Substitutions in a minibinder against Katanobacteria adenylate kinase

The target was adenylate kinase from Katanobacteria: MKILVMGPQASGKGTQAELLSKTFDLPAISVGGLLRDLPEQHPLYASVRADLNAGRLVNTNVAVEVIKERISQPDCKNGYIMDGWARRTSDIEAFNPEPDWVLHIVIPRNESIKRITGRRICVADGKVYNIYTLPKEELEKCKGDLIQRDDDTEIAVNKRLEIYQTETIPVVEDFRKKGVLIEIDGMGLPDEVFSRVLSALELAEKSKA

The starting design was a minibinder of 66 residues: SLEEEIKELKIKINKLIKEMLILRGSDDDDELSMSKEDKKKFEFLLEQIVFLFEILKEVEERYAKQ

Modelled complex:
Amino acid sequence: MKILVMGPQASGKGTQAELLSKTFDLPAISVGGLLRDLPEQHPLYASVRADLNAGRLVNTNVAVEVIKERISQPDCKNGYIMDGWARRTSDIEAFNPEPDWVLHIVIPRNESIKRITGRRICVADGKVYNIYTLPKEELEKCKGDLIQRDDDTEIAVNKRLEIYQTETIPVVEDFRKKGVLIEIDGMGLPDEVFSRVLSALELAEKSKA
Amino acid sequence: SLEEEIKELKIKINKLIKEMLILRGSDDDDELSMSKEDKKKFEFLLEQIVFLFEILKEVEERYAKQ
């Protein structure tokens, strides 16, 4: 079973992908993570690193080669959970995984802004905290300053959300036309969202019969 | 009561998910790399979460049949 997980930044899509991976015993493939963790000895390492260090998306043909290498491994023989692909139409043109289902996790624009602008990095431990969603007791575990990333400002977040709307939503609509799109309300607690994901997948699988 | 069990399970699951998210750092495809030790802890948390969620589903089904 192949599942592609999509959603705006901070929608919880990565959490849902990990839960699905463990529940169905399928590898979770984060394309961003795959590219960042590419071993230094890999023939494409220098090309990938150059793009990542410049803040650019990795060259599409290079990314496709790395993805195809990963999904050819024996652990992917029964499928996989993929996120961080299909961010624009050209991704699918270069490589279409032909997912059985596309999970589109949706949250309101203002919730995405809230989740991202509340994000902080603890200078003492490098871990990520959130000033809007964590209680004071949890925030006090950081033994240093909490700093905001330069790209977590509301202005920067709004730019990224507009790119999602213009570049990624057309891909979502293409999957909807193919009849493989499942939309999930991403609001609420992560276990509530995962319950909706499981129920929707169960219903979708029954409809294939 | 089954209702109390459901509430307690949901609280536990959400605590573990919060711990997992702190280790993971981000909830999108630009996440920070984890140390080797943090990856082991992350995998252990994930196993616990999925196990508890299976129990939650069973308890919820029993409650729905009352």

The site centered on the target's phosphate-binding loop, around Gln9 to Thr15, and the nearby Arg36, Arg119 and Arg149. It continued along a helix bearing Glu18, Leu19 and Lys22 to the C-terminal helix, which presented Pro190, Asp191, Phe194 and Leu198. The binder laid two helices against this surface, and the acidic loop joining them reached in among the arginines.

All structures and effects on binding described here came from a structure prediction model, not from laboratory measurement. Each trial was built on and compared with the best design so far, called the working design.

In trial 1, the modeled complex suggested that S33H left binding about the same. Ser33, in the binder's loop, had formed a hydrogen bond with target Asp37, whereas the bulkier histidine only grazed that residue. Elsewhere, binder Asp38 and Lys57 gained salt bridges to target Lys127 and Glu202, while binder Phe53 lost some packing. The serine's hydrogen bond may have mattered little, or these shifts may have offset its loss. The starting design remained the working design.

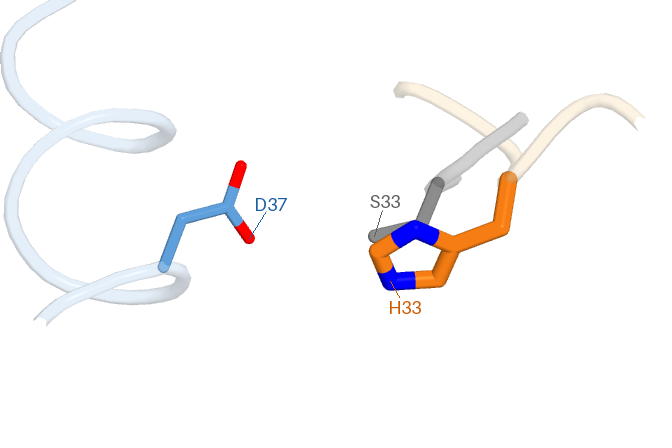
S33H is shown near target Asp37, with the old side chain in gray, the new one in orange and the target in blue. Only one of the repeated predictions is pictured each time, with dashes for its possible hydrogen bonds; the text goes by what most predictions agree on, which may be fewer bonds.

In trial 2, the predicted outcome of N14V/L46K was a loss of binding. Asn14, on the binder's first helix, had rested against target Leu189 and hydrogen-bonded to Asp191. Leu46, on the second helix, had nestled among target Glu18, Leu19 and Lys22. The variant could not be placed reliably on the target, so its contacts were unknown. Valine's side chain cannot hydrogen-bond, and lysine would bring a positive charge close to target Lys22, so either substitution could have been responsible. Neither was kept.

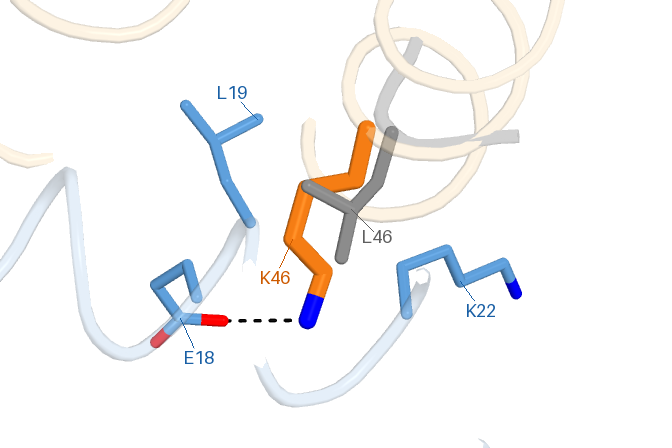
L46K is shown with target Glu18, Leu19 and Lys22.

In trial 3, the D27E/E47D variant was predicted to bind about as strongly as the working design. Binder Asp27 had touched target Gly12 and hydrogen-bonded to Thr15 and the Gly14 backbone. The longer glutamate stayed against Gly12 but traded those bonds for a salt bridge to target Arg115. At binder position 47, the shorter aspartate gave up packing against target Lys22 but preserved the salt bridge. Retaining both negative charges may explain why the pair was tolerated. It was not carried forward.

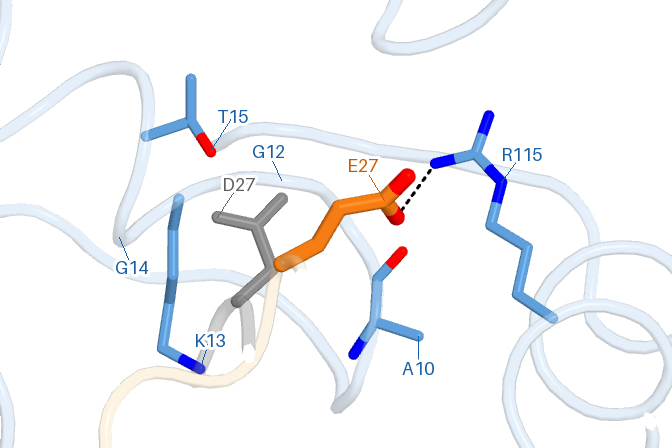
D27E is shown with target Ala10, Gly12 to Thr15, and Arg115.

For trial 4, modeling indicated that I22S/V50H/F53Q/E60K loosened binding. Binder Ile22 had lain against target Lys127, binder Val50 against target Lys22, and binder Phe53 across the target's C-terminal helix. Binder Glu60 had no lasting contact. No dependable arrangement emerged for the variant. Replacing hydrophobic contact residues with polar ones was a plausible cause, although this trial could not apportion the loss. The working design stood.

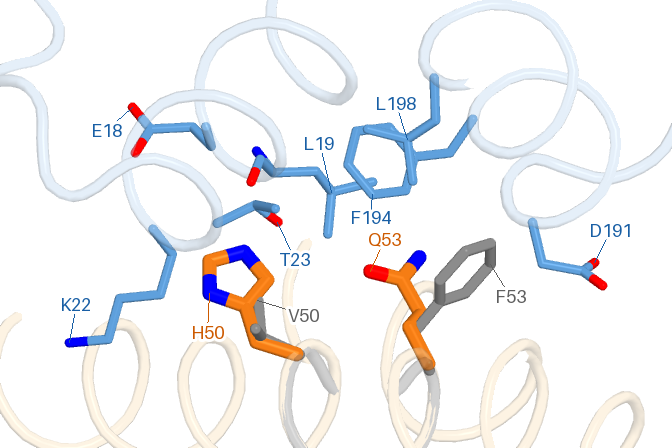
V50H and F53Q are overlaid on the earlier design's pose, near target Leu19, Lys22, Phe194 and Leu198.

In trial 5, the computed result of V50N was weaker binding. Binder Val50 had packed against target Lys22, and with asparagine there the position of the binder became uncertain. Lysine carries its charge at the end of a hydrocarbon stem, which makes a good partner for a nonpolar side chain. Asparagine's amide probably suited that surface poorly, since it pays a price for leaving water without finding new hydrogen bonds. Val50 was retained.

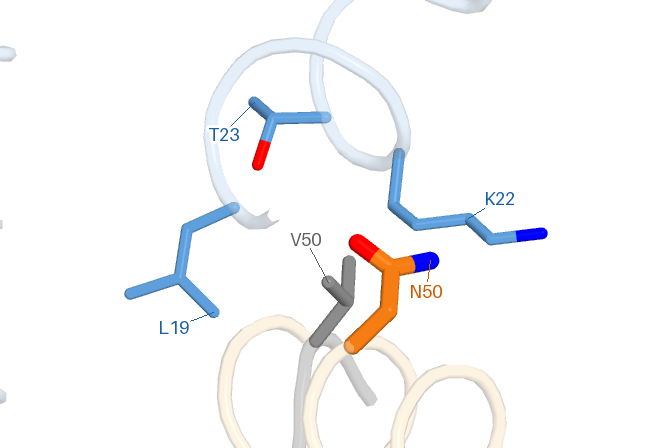
V50N is shown with target Leu19, Lys22 and Thr23.

In trial 6, the S26N/E43L variant had a weaker predicted hold on the target than the working design. Binder Ser26 had hydrogen-bonded to target Arg119, and binder Glu43 had formed a salt bridge with target Lys22. The model gave no trustworthy view of the new contacts. Leucine cannot make that salt bridge, and asparagine may have crowded the loop, but the two effects were not separated. Both substitutions were set aside.

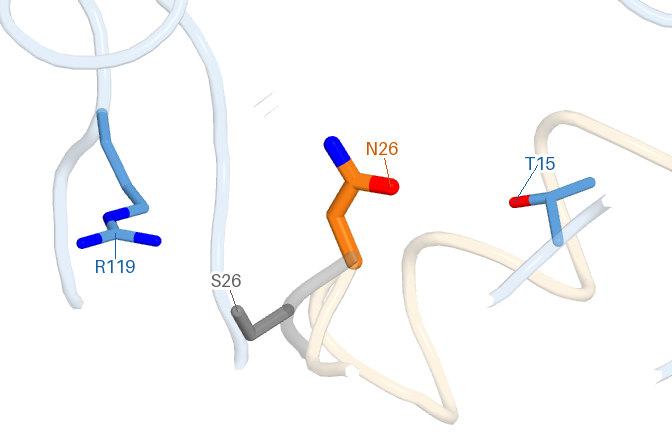
S26N is overlaid on the earlier design's pose, beside target Thr15 and Arg119.

In trial 7, the model suggested that I17L/L46R/E47V/L56R weakened binding. Binder Ile17 had contacted target Pro190, binder Leu46 and Glu47 had both met target Lys22, and binder Leu56 had no consistent partner. The variant did not settle into a reliable complex. As in trial 2, a positive side chain at position 46 might have been repelled by target Lys22, but on both occasions other substitutions clouded the reading. The working design was unchanged.

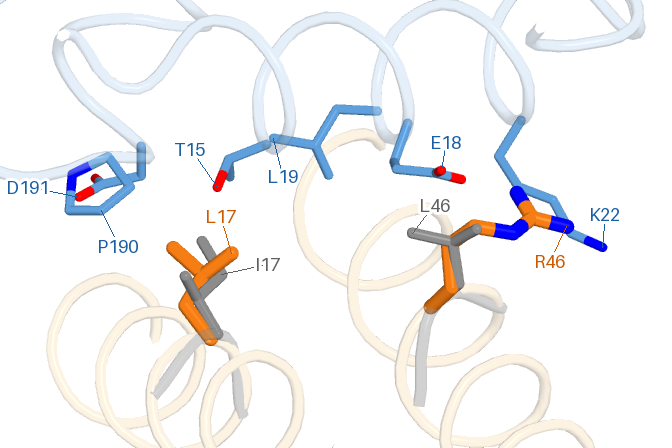
L46R and I17L are overlaid on the earlier design's pose, near target Glu18, Leu19, Lys22 and Pro190.

In trial 8, the predicted effect of F53Q was a loss of binding. The ring of binder Phe53 had covered target Asp191, Phe194, Ser195 and Leu198, while the glutamine variant could not be confidently positioned. A flexible, polar side chain was probably a poor replacement for a broad ring on this partly hydrophobic patch. This substitution, also present in trial 4, was thus unfavorable by itself, and Phe53 stayed.

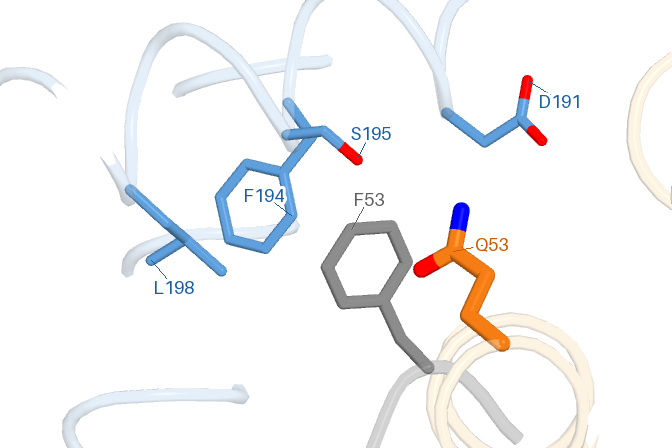
F53Q is shown with target Asp191, Phe194, Ser195 and Leu198.

In trial 9, the V50Q variant was computed to bind more weakly than the working design. Valine's contact with target Lys22 again gave way to an uncertain complex. Glutamine reaches farther than asparagine, yet both fared worse than valine, which pointed to polarity or the loss of valine's compact, branched shape more than to reach. The substitution was dropped.

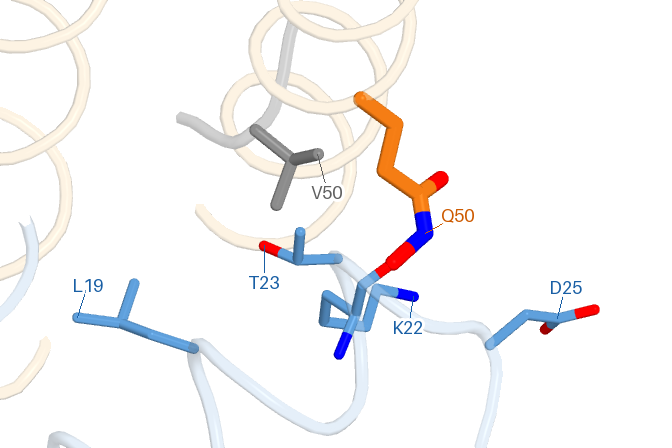
V50Q is shown with target Leu19, Lys22, Thr23 and Asp25.

In trial 10, the modeled complex suggested that E31F/K57R tightened binding greatly. Binder Glu31 had hydrogen-bonded to target Arg36 through its backbone, and phenylalanine preserved that bond while adding packing against target Ser30. Binder Lys57 had only brushed target Ser195, whereas arginine lay along Leu198 and formed a salt bridge with Glu202. Arginine can serve such a spot well, with a stem for the leucine and a charged tip for the glutamate. Binder Asn14 also engaged target Asp191 more fully. Both substitutions added contacts, so neither could take sole credit. This variant became the working design.

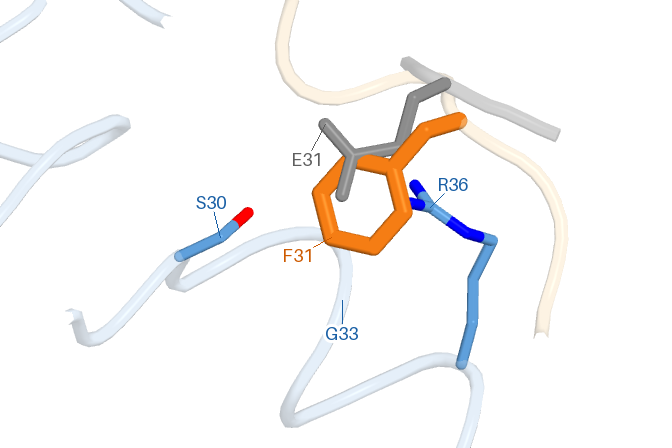
E31F is shown with target Ser30, Gly33 and Arg36.

In trial 11, the predicted outcome of I17K/D30E was a large loss of binding. Binder Ile17 had sat against target Pro190, and binder Asp30 had formed a salt bridge with target Arg149. Neither replacement could be located with confidence. Lysine would put a charge by the nonpolar proline ring, while glutamate's extra length could disturb the loop's fit despite its unchanged charge. Either might account for the result, and neither was kept.

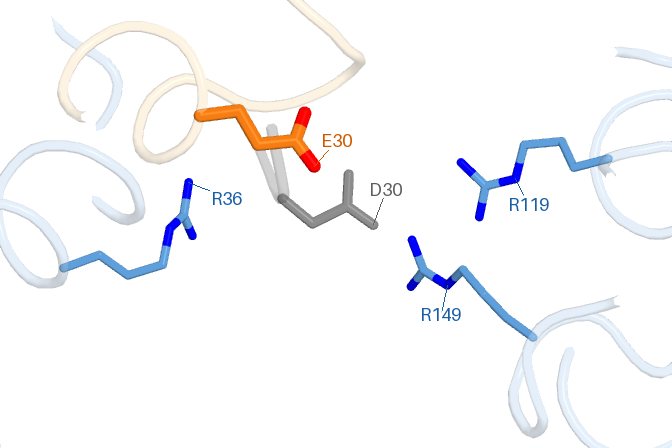
D30E is overlaid on the earlier design's pose, among target Arg36, Arg119 and Arg149.

In trial 12, the K18A variant was predicted to bind more strongly than the working design. Lys18, on the binder's first helix, had made only glancing contact with target Leu134, and alanine had no steady contact at all. The gains appeared in the binder's loop, where Asp29 hydrogen-bonded to target Ser30 and the Gly32 backbone, and Asp30 paired with target Arg119. Removing a long side chain may have let the binder settle differently, but the local contacts did not explain the improvement. K18A joined the working design.

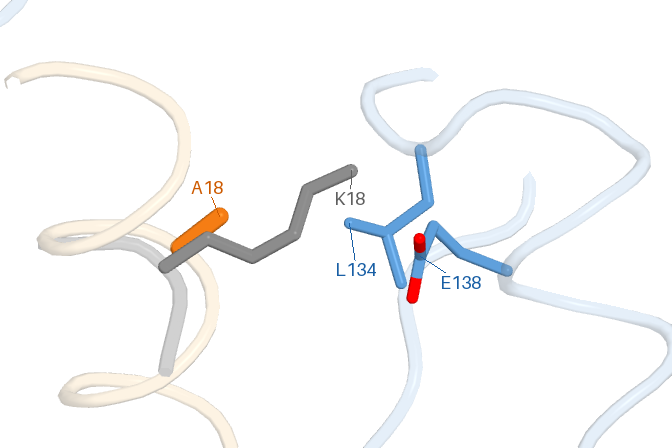
K18A is shown with target Leu134 and Glu138.

For trial 13, modeling indicated that L21I/S33K/E47W/E54K tightened binding. Binder Lys33 packed against target Asp37 in place of serine's hydrogen bond. Binder Trp47 lost glutamate's salt bridge but still lay against target Lys22, a common pairing of aromatic ring and lysine. Binder Ile21 skimmed target Thr15, as leucine had, and also Val128, while position 54 remained without a steady partner. Elsewhere, binder Arg24 gained packing against target Glu18, and binder Ser26 exchanged its bond to target Arg119 for a backbone bond to Gly14. The trial did not single out a cause, and all four substitutions were carried forward.

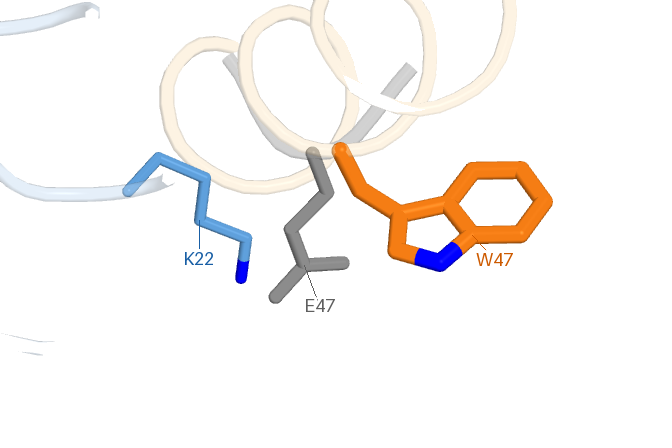
E47W is shown with target Lys22.

In trial 14, the computed result of R24V was a large loss of binding. Arg24, at the end of the binder's first helix, had packed against target Gly14 and Glu18 and formed a salt bridge with the latter. Valine made no lasting contact, presumably because it lacked both the reach and the charge. The backbone bond from binder Ser26 to target Gly14 also disappeared, and new contacts elsewhere evidently did not compensate. Arg24 was retained.

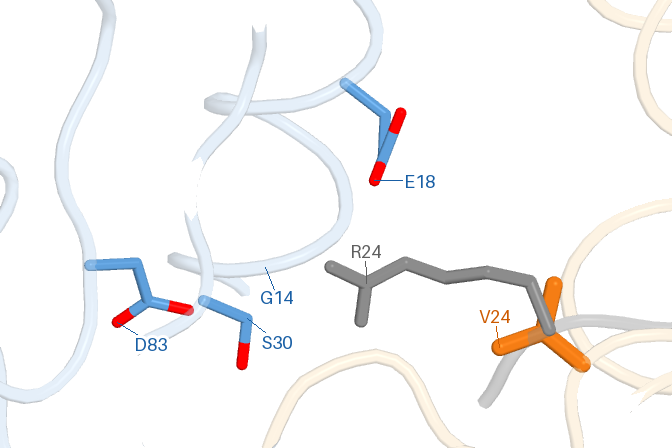
R24V is shown with target Gly14, Glu18, Ser30 and Asp83.

In trial 15, the K33N variant had weaker predicted binding than the working design. Binder Lys33 had rested on target Asp37, whereas asparagine scarcely reached Arg36 and Asp37. The loop's contacts also shifted, and binder Asp27 lost a salt bridge to target Lys13. Serine and histidine had performed alike here in an earlier background, so lysine's length and full positive charge near Asp37 may have set it apart. Lys33 stayed.

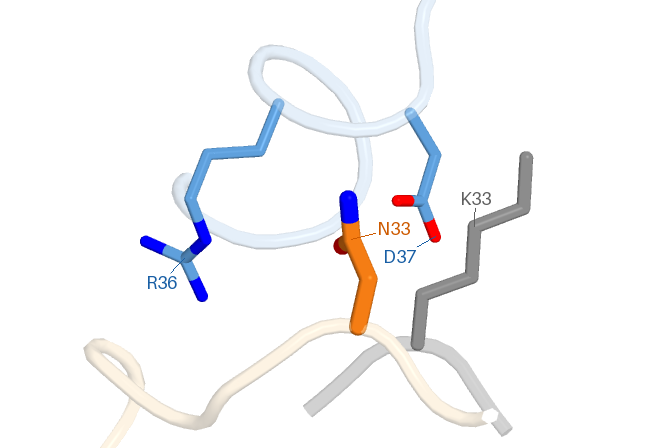
K33N is shown with target Arg36 and Asp37.

The best design overall came from trial 13. It carried K18A/L21I/E31F/S33K/E47W/E54K/K57R, had a confidently modeled interface, and was predicted to bind far better than the starting design.

Its sequence was: SLEEEIKELKIKINKLIAEMIILRGSDDDDFLKMSKEDKKKFEFLLWQIVFLFKILREVEERYAKQ

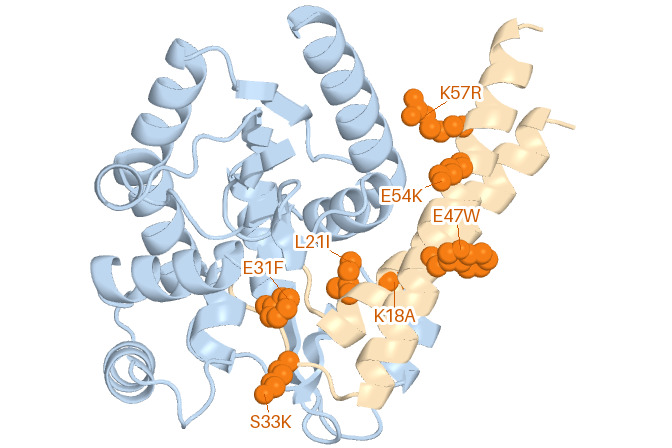
The whole final complex is shown with the target in pale blue, the binder in pale orange and the side chains that differ from the start as orange spheres.

Taken together, the predictions favored a nonpolar face on the binder's second helix, with Val50 against target Lys22 and the aromatic Phe53 against target Phe194 and Leu198. They also favored long, positive side chains beside target acids, namely Arg24 at Glu18 and Lys33 at Asp37, and alanine over lysine at binder position 18. Each of these preferences was supported by a single substitution.

Binder Phe31 against target Ser30, Arg57 against target Leu198 and Glu202, and Trp47 against target Lys22 were favored only within groups of substitutions. The case for keeping binder Asn14 as a hydrogen-bonding residue, and Ile17, Ile22 and Leu46 as nonpolar ones, likewise rested on combined changes. The best model also kept the binder's acidic run from Asp27 to Asp30, with salt bridges to target Lys13 and Arg119. The predictions argued against polar amides at binder positions 50 and 53, valine at 24, asparagine in place of Lys33 and, less certainly, a positive charge at 17 or 46.